Researcher: What surface does this nanobody cover on its target, a DUF4224 domain-containing protein from the Brucella/Ochrobactrum group?

The target sequence is: MNSAPQPALIDPRELTPTERKLLREVATYKFYRRRNGWAIPGQGSKVSLRSVDNLSRKHLISDRSECLRLTGVGQMVLAVMQERERAKTERKAAQ

The starting binder is: QVQLVESGGGLVRTGGSLRLSCAASGSISSLLVFKWYRQAPGLQREWIATILLKDYIFYASSVEGRFTGSRENEETVYLYLNNLEPEDTAVYYCEVRGLFSTPSYWGQGTQVTVSS

Backbone model:
């Protein structure tokens, strides 16, 4: 008996390049809230609130703390991105 | 630490099928990523499949369409070998690692032999 329906995992290819890039960056850097977005301390780089909101609506990141975080679903989407790239590299090496 | 048990190898005729399994046990703190490799005598080890999630399974060109991976649960995966040919003869290995972990673990291998 299933206790609850499981949401379908968004295929990373359905995300925009900007959204995929942000997902990778959230896994790598700490983004802290700024007046007009989120930024990495010491780099001055910012991401727009629209980009954060798009990923948050897709349940891939959380903006409920002092810094952006990947959700569990976000971690799985990122893993699909990474393993797809590794498979491409391994297929190329076998040629 | 993680231990792997591979099973399901054997002797089969050309055109036959086998199901390999790889079961992980031990301390598991994250989603496991399973990969299948094979090594024929005198050749380099060849990657053949990566099993990440039920719907995200990737294959080498040499086996795509004939081999099918599946994920039974968080600790167990299968590799279905169909339409086997003599060139598929090899020791098949399973590798597992945690999704964001550096160390990986390897099984002892299971022999697949395809006869004419």
């Amino acid at each position: 008996m299933n206790s609850a329906p499981q949401p379908a995992l968004i295929d990373p290819r359905e995300l925009t390049p900007t959204e995929r890039k942000l997902l990778r960056e959230v896994a790598t850097y700490k983004f802290y809230r700024r007046r007009n977005g989120w930024a990495i301390p010491g780099q001055g780089s910012k991401v727009s609130l629209r980009s954060v909101d798009n990923l948050s609506r897709k349940h891939l990141i959380s903006d409920r703390s002092e810094c952006l975080r990947l959700t569990g679903v976000g971690q799985m989407v990122l893993a699909v991105m990474q393993e797809r790239e590794r498979a491409k590299t391994e297929r190329k090496a076998a040629q | 630490q993680v231990q792997l048990v591979e099973s399901g190898g054997g002797l089969v005729r050309t055109g036959g099928s086998l199901r390999l399994s790889c079961a992980a046990s031990g301390s598991i703190s994250s989603l496991l990523v399973f990969k299948w490799y094979r090594q024929a005598p005198g050749l380099q080890r060849e990657w053949i499949a990566t099993i990440l999630l039920k719907d995200y399974i990737f294959y080498a060109s040499s086996v795509e369409g004939r081999f099918t991976g599946s994920r039974e649960n968080e600790e167990t995966v299968y590799l279905y070998l169909n339409n086997l040919e003599p060139e598929d003869t090899a020791v098949y290995y399973c590798e597992v690692r945690g999704l964001f972990s550096t160390p990986s673990y390897w099984g002892q291998g299971t022999q697949v032999t395809v006869s004419s």

Modeller: Mostly one helical face, hydrophobic at one end and charged at the other, plus a loop near the N-terminus. All structures and outcomes here are computed predictions about the interface, not measurements. Numbering is sequential along each chain, without an antibody scheme.

In the binder's CDR2, Leu52, Leu53 and Tyr56 cover target Leu9, Met76, Ala79 and Val80, while Phe58 lies farther along the helix. In CDR3, Leu99 and Phe100 meet target Ala79 and Gln75, and Arg97 pairs with target Glu83. Binder Lys35 and Glu64 form salt bridges with target Glu90 and Arg91, respectively.

Researcher: Is V33I with Y59G enhancing, neutral or detrimental for affinity?

Modeller: Strongly detrimental, by prediction. Binder Val33 in CDR1 grazes target Glu83, and Tyr59 in CDR2 makes a backbone hydrogen bond to target Arg91. The mutant has no reliable pose. Glycine could still make that bond, but its flexibility may loosen the strand.

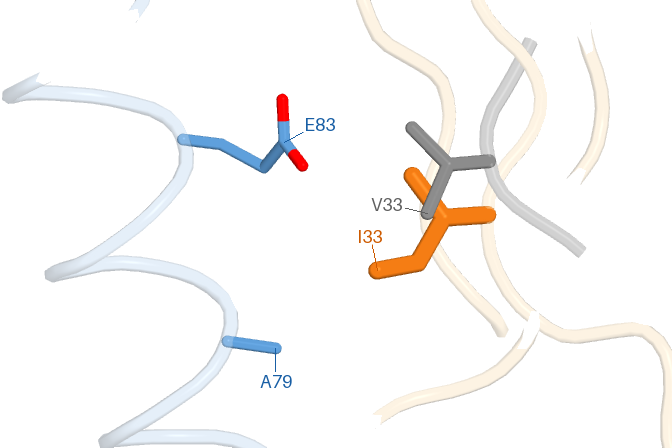
V33I near target Ala79 and Glu83, with the old side chain gray, the new one orange and target residues blue. These views use one predicted model apiece and draw its polar contacts as dashes; a bond that most other predictions lack is treated as absent in the text.

Researcher: I need a binder at least as good as the reference, our best so far. Does L52V with Y56L clear that bar?

Modeller: No, it is predicted to fall far short. Binder Leu52 rests on target Ala79, Val80 and Glu83, and binder Tyr56 on target Leu9, Asp11 and Val80. Both replacements are smaller, which may leave Val80 poorly covered and explain why no convincing pose emerges.

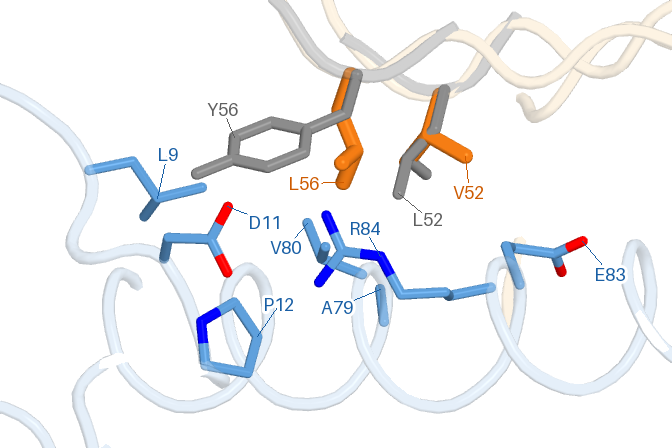
L52V and Y56L overlaid on the reference pose, near target Leu9, Asp11, Ala79 and Val80.

Researcher: If we make R97G and L99F, do we lose affinity?

Modeller: Yes, predicted affinity falls sharply, and the binder's placement becomes uncertain. Glycine cannot replace the CDR3 salt bridge to target Glu83, and phenylalanine may crowd target Ala79 where leucine fits. Either could be responsible.

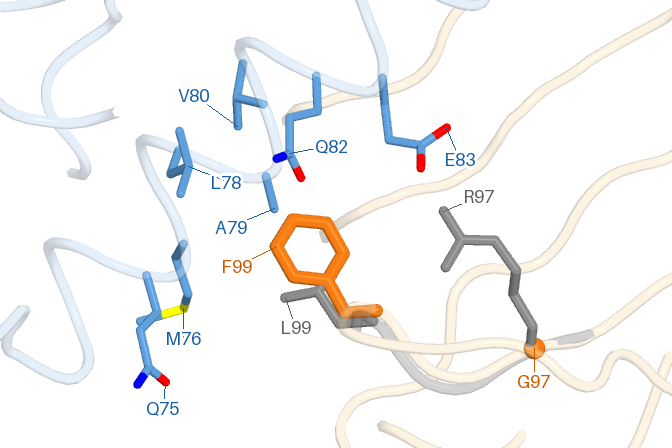
R97G and L99F on the reference pose, near target Ala79 and Glu83.

Researcher: If the reference acquires T50R and F58L, which way does binding move?

Modeller: Far downward, the prediction says, with no dependable pose. Binder Thr50 only brushes target Glu83, while binder Phe58 spreads over target Glu83, Arg84 and Ala87. Arginine might pair with the glutamate but may lack room, and leucine offers less packing surface than the ring.

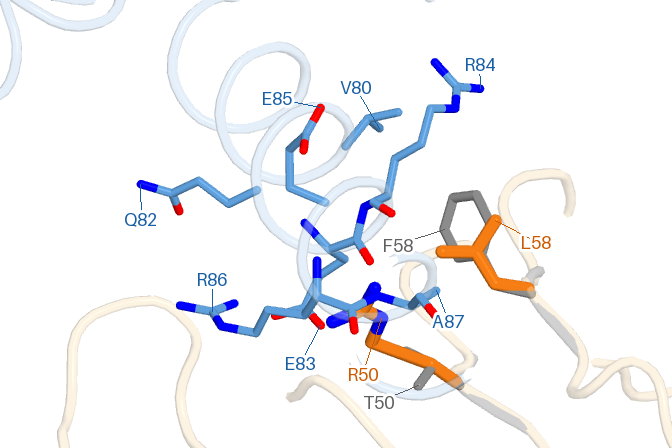
T50R and F58L on the reference pose, near target Glu83, Arg84 and Ala87.

Researcher: Would you expect L52G with L99W to help the binder engage?

Modeller: No, I expect it to hinder engagement severely. Both binder leucines touch target Ala79, and the mutant cannot be placed with confidence. Glycine probably leaves a cavity, while tryptophan may be too bulky against the helix.

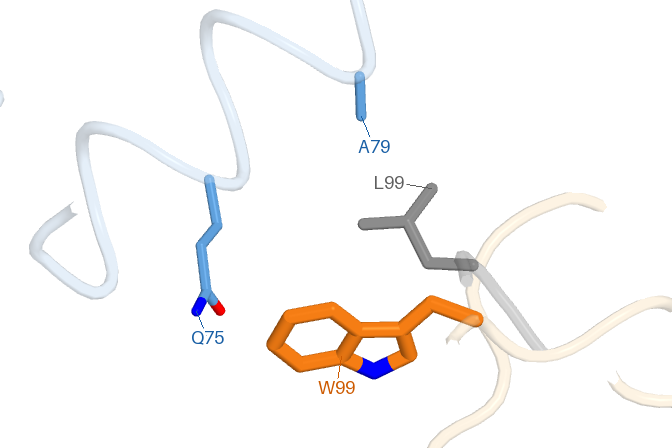
L99W on the reference pose, beside target Gln75 and Ala79.

Researcher: Do L52D and F58R make a better or a worse binder?

Modeller: A much worse one, as modelled, without a trustworthy pose. Aspartate would bury a charge beside target Ala79 and Val80, which is usually costly. Arginine would replace a packed ring with positive charge near target Arg84.

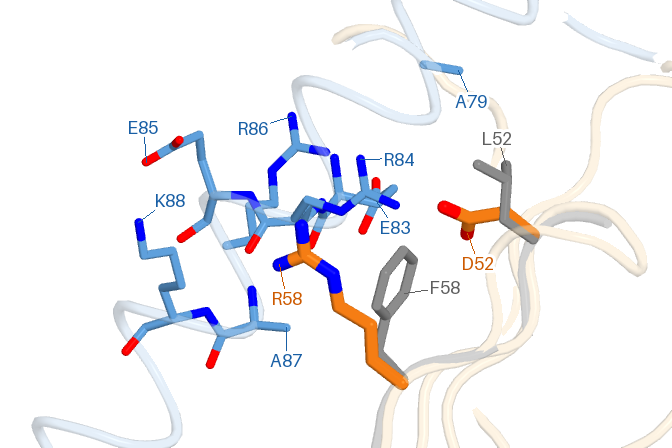
L52D and F58R on the reference pose, near target Ala79, Glu83 and Arg84.

Researcher: How would you classify the effect of D55N with F58E?

Modeller: Highly detrimental to computed affinity, and no pose is credible. Binder Asp55 in CDR2 has no steady target contact, so suspicion falls on exchanging the Phe58 ring for an acid beside target Glu83, though the pair cannot prove it.

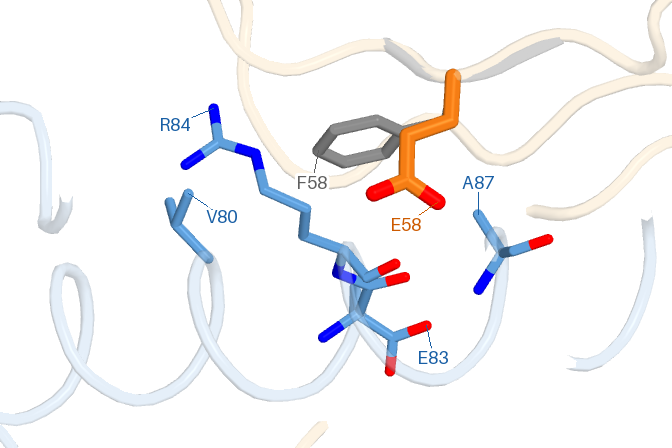
F58E on the reference pose, near target Glu83, Arg84 and Ala87.

Researcher: Does L53F with Y56F at least match the reference?

Modeller: Yes, and it is predicted to surpass it. Binder Leu53 contacts only target Met76, whereas Phe53 also reaches target Leu9 and Val80. Binder Phe56 keeps tyrosine's contacts with target Leu9, Asp11 and Val80, so the hydroxyl looks dispensable. Fuller coverage of this hydrophobic patch plausibly explains the gain, although neither replacement is isolated. Both carry forward into the reference.

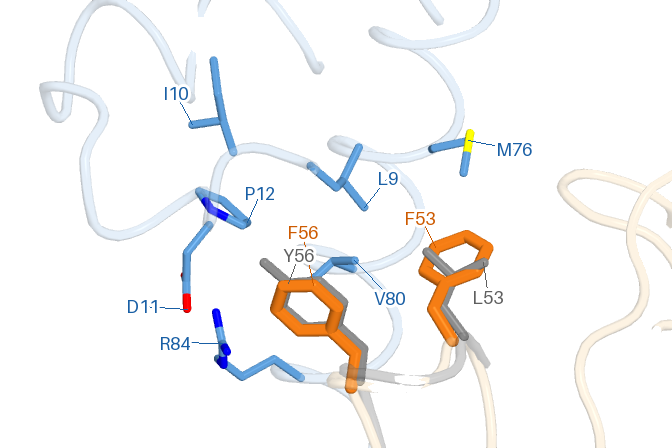
L53F and Y56F with target Leu9, Asp11, Met76 and Val80.

Researcher: Do Y59R and F100M cost us affinity?

Modeller: Yes, modelled affinity drops steeply. Binder Arg59 retains the backbone hydrogen bond to target Arg91, and Met100 still meets target Gln75, but binder Leu52 loses its packing against target Ala79. Such modest contact changes do not fully explain the drop.

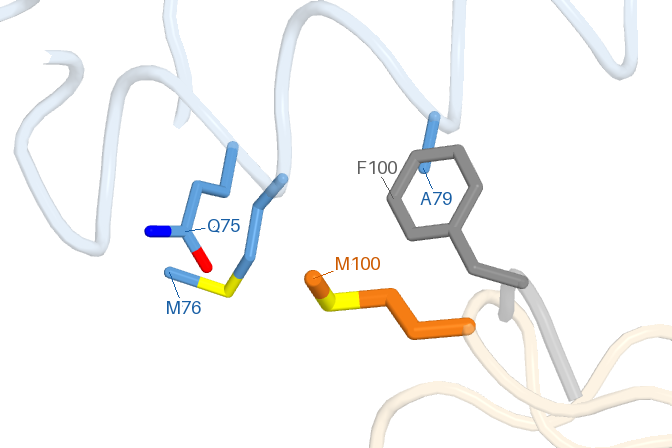
F100M near target Gln75, Met76 and Ala79, with the old binder laid onto the new pose.

Researcher: Suppose the reference gains D55Q and L99V. Where does binding go?

Modeller: Upward, according to the prediction. Binder Gln55 lightly touches target Leu9, where aspartate has no lasting contact, and Val99 keeps leucine's packing on target Ala79. Removing a charge near the hydrophobic patch may help, or valine may fit more neatly; the contacts do not decide. This mutant becomes the reference.

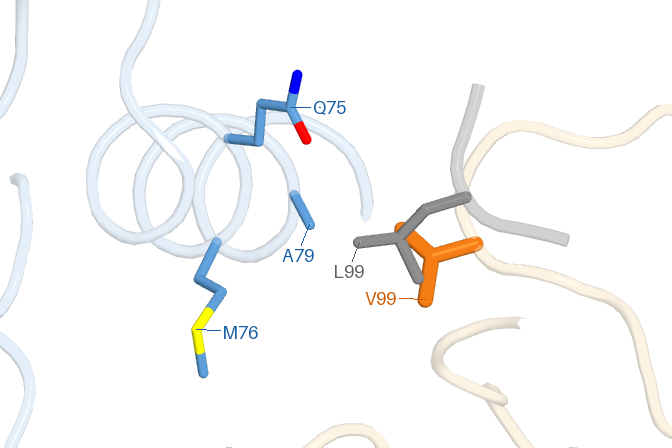
L99V beside target Gln75, Met76 and Ala79.

Researcher: Should L52Y with F100P help engagement?

Modeller: No, it is expected to hinder it badly, and the pose is unresolved. Tyrosine may overfill leucine's place against target Ala79, Val80 and Glu83. Proline removes the ring lying on target Gln75 and could distort CDR3.

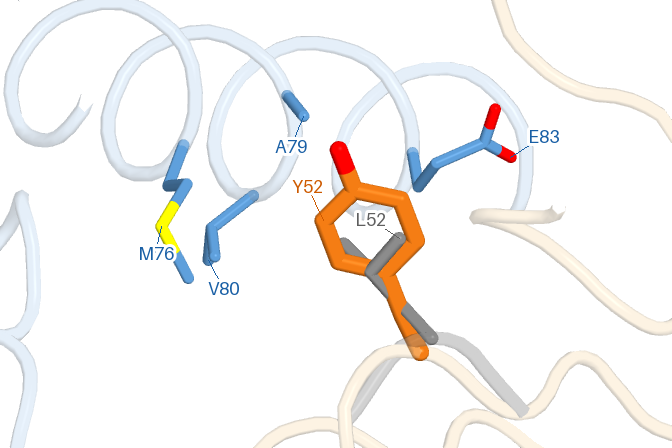
L52Y on the reference pose, near target Ala79, Val80 and Glu83.

Researcher: Is the binder better or worse with K35Q and F58E?

Modeller: Far worse in the prediction, and it sits differently. In the current reference, binder Lys35 forms a salt bridge with target Glu83, which Phe58 also covers. In the mutant, Gln35 merely skims target Ala4 and Pro5, and Glu58 grazes target Pro5 and Gln75. Losing a positive charge and adding a negative one near Glu83 may disfavor the original placement.

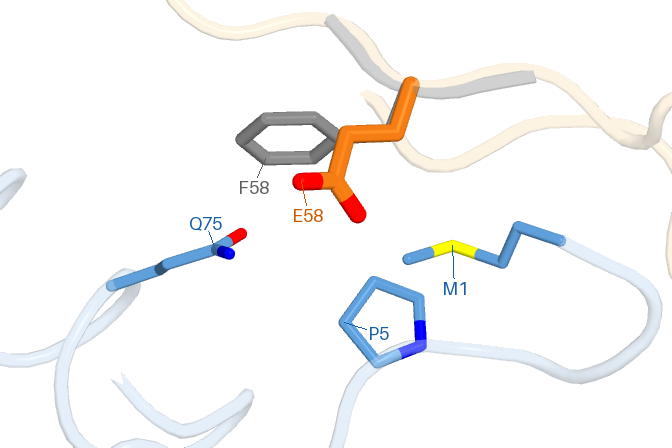
F58E near target Met1, Pro5 and Gln75, with the old binder laid onto the new pose.

Researcher: Take F58I with R97H: enhancing, neutral or detrimental?

Modeller: Very detrimental to predicted affinity. Binder Ile58 holds target Glu83 and Arg84 but loses Ala87. Binder His97, shorter than arginine and mostly uncharged, trades the salt bridge to target Glu83 for a faint touch. The bridge from binder Glu64 to target Arg91 also disappears.

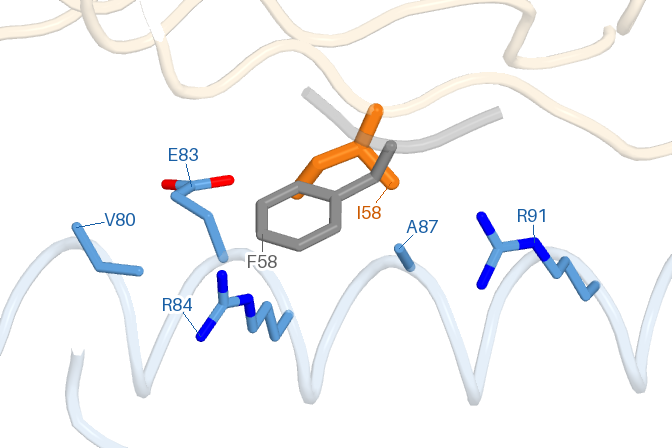
F58I with target Glu83, Arg84, Ala87 and Arg91.

Researcher: Is the mutant with F56Y and F58L at least as good as the reference?

Modeller: No, it is computed to fall far below it. Binder Tyr56 keeps target Val80 but loses Leu9 and Asp11, Leu58 keeps only target Glu83, and binder Glu64 loses its bridge to target Arg91. Tyrosine makes those loop contacts in the starting design, so F58L seems the likelier cause.

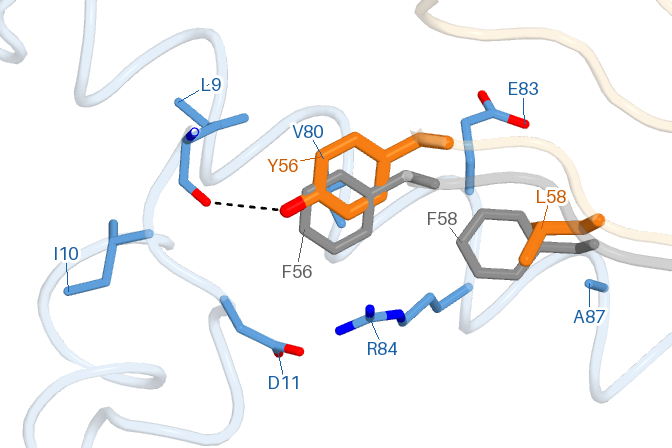
F56Y and F58L with target Leu9, Asp11, Val80, Glu83 and Ala87.

Researcher: Would we lose affinity with F56T and F100G?

Modeller: Yes, a large loss is predicted, with no clear pose. The binder gives up one ring on target Leu9, Asp11 and Val80 and another on target Gln75. Threonine and glycine are probably too small to cover those surfaces.

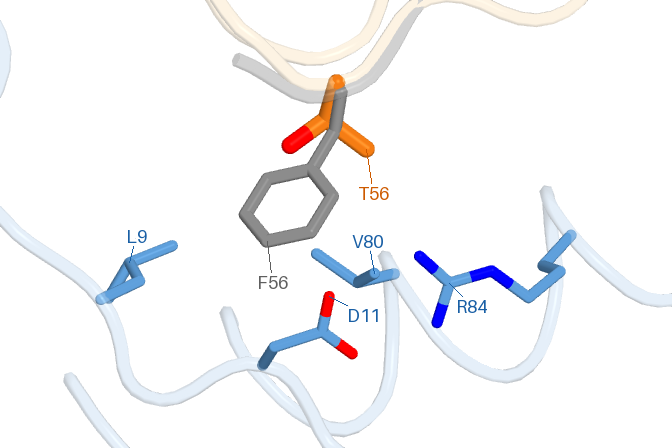
F56T on the reference pose, near target Leu9, Asp11 and Val80.

Researcher: Which direction would binding take with S30G and K54R?

Modeller: Upward, as modelled. Binder position 30 in CDR1 has no steady contact before or after, and Arg54 in CDR2 gives up lysine's packing on target Gln6. Elsewhere, binder Leu31 gains target Met76 and framework Trp47 regains target Arg91, while binder Lys35 loses its bridge to target Glu83. A small loop adjustment may improve the overall fit, but the replaced residues' own contacts do not explain the gain. Both replacements join the reference.

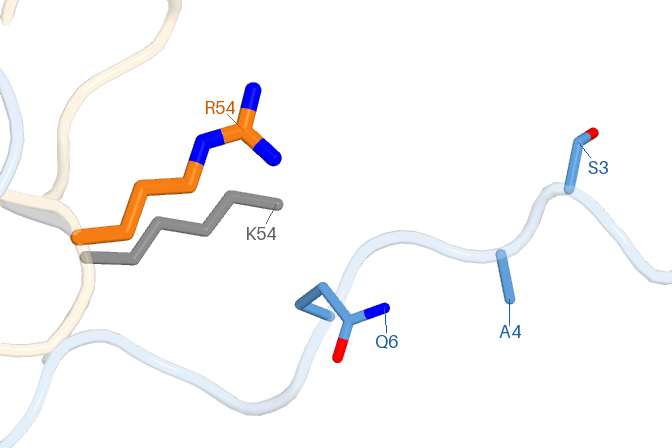
K54R near target Ser3, Ala4 and Gln6.

Researcher: Do you expect F56L with Y59L to aid engagement?

Modeller: No, predicted engagement suffers greatly, and no pose is reliable. Binder Leu56 may fail to span target Leu9, Asp11 and Val80 as the ring does. The backbone bond from binder position 59 to target Arg91 does not require tyrosine, though that side chain might support the binder's fold.

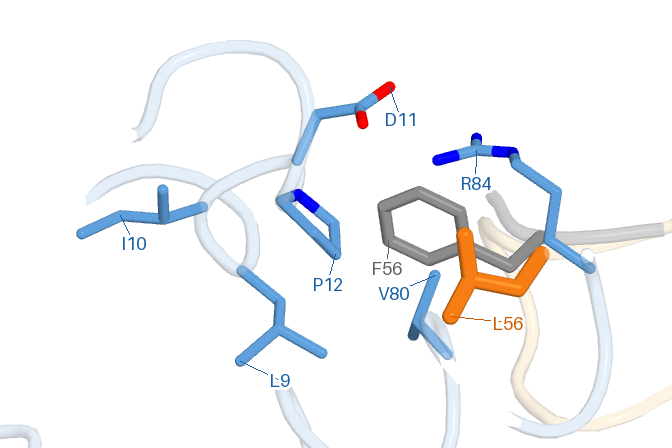
F56L on the reference pose, near target Leu9, Asp11 and Val80.

Researcher: Would F58I with V99I give a better or a worse binder?

Modeller: A far worse one, by prediction. Binder Ile99 still touches target Ala79, but Ile58 again misses target Ala87. Binder Glu64 loses target Arg91, and binder Phe100 loses target Ala79 and Gln82. Binder Lys35 recovers its bridge to target Glu83 but approaches the like charge of target Arg86. Losses at both ends suggest a poorer fit along the helix.

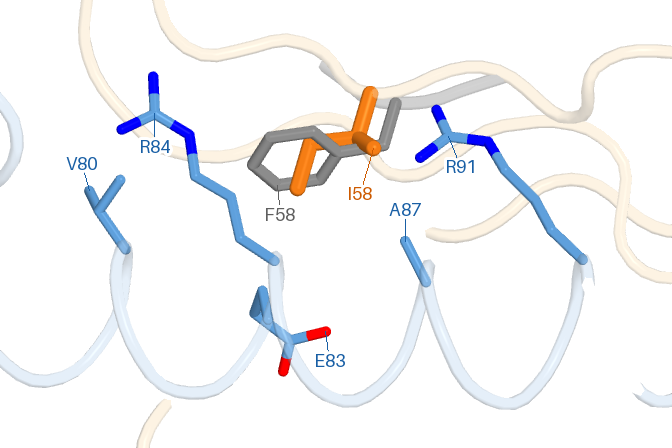
F58I beside target Glu83, Arg84, Ala87 and Arg91.

Researcher: Which design is best overall?

Modeller: The one carrying S30G, L53F, K54R, D55Q, Y56F and L99V. It is predicted to be far better than the start, with a confidently modelled interface.

Its sequence is: QVQLVESGGGLVRTGGSLRLSCAASGSISGLLVFKWYRQAPGLQREWIATILFRQFIFYASSVEGRFTGSRENEETVYLYLNNLEPEDTAVYYCEVRGVFSTPSYWGQGTQVTVSS

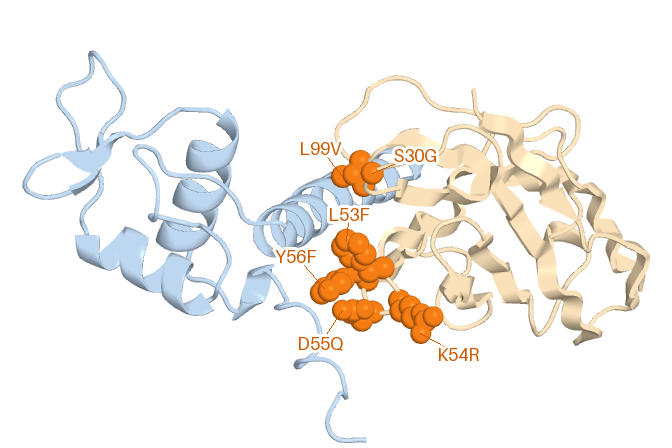
The final complex, with the target pale blue, the binder pale orange and side chains that differ from the start as orange spheres.

Researcher: What does this target want from a binder?

Modeller: The replacements come in pairs, so individual preferences are inferences. The predictions favor aromatic rings at binder positions 53 and 56 over target Leu9, Met76 and Val80, with binder Leu52 fitted against target Ala79, Val80 and Glu83. They favor binder Phe58 spanning target Glu83, Arg84 and Ala87, a compact aliphatic residue such as Val99 on target Ala79, and Phe100 across target Gln75, Leu78, Ala79 and Gln82. At the charged end, they favor keeping binder Arg97 paired with target Glu83, and binder Trp47, Tyr59 and Glu64 around target Arg91.

They argue against smaller, larger or charged residues at binder position 52, non-aromatic ones at 56, 58, 59 or 100, bulky rings at 99, and losing the positive charge at 97. Room for change appears at peripheral positions 30, 54 and 55, while the core favors close hydrophobic packing, even where Phe58 lies across charged target side chains.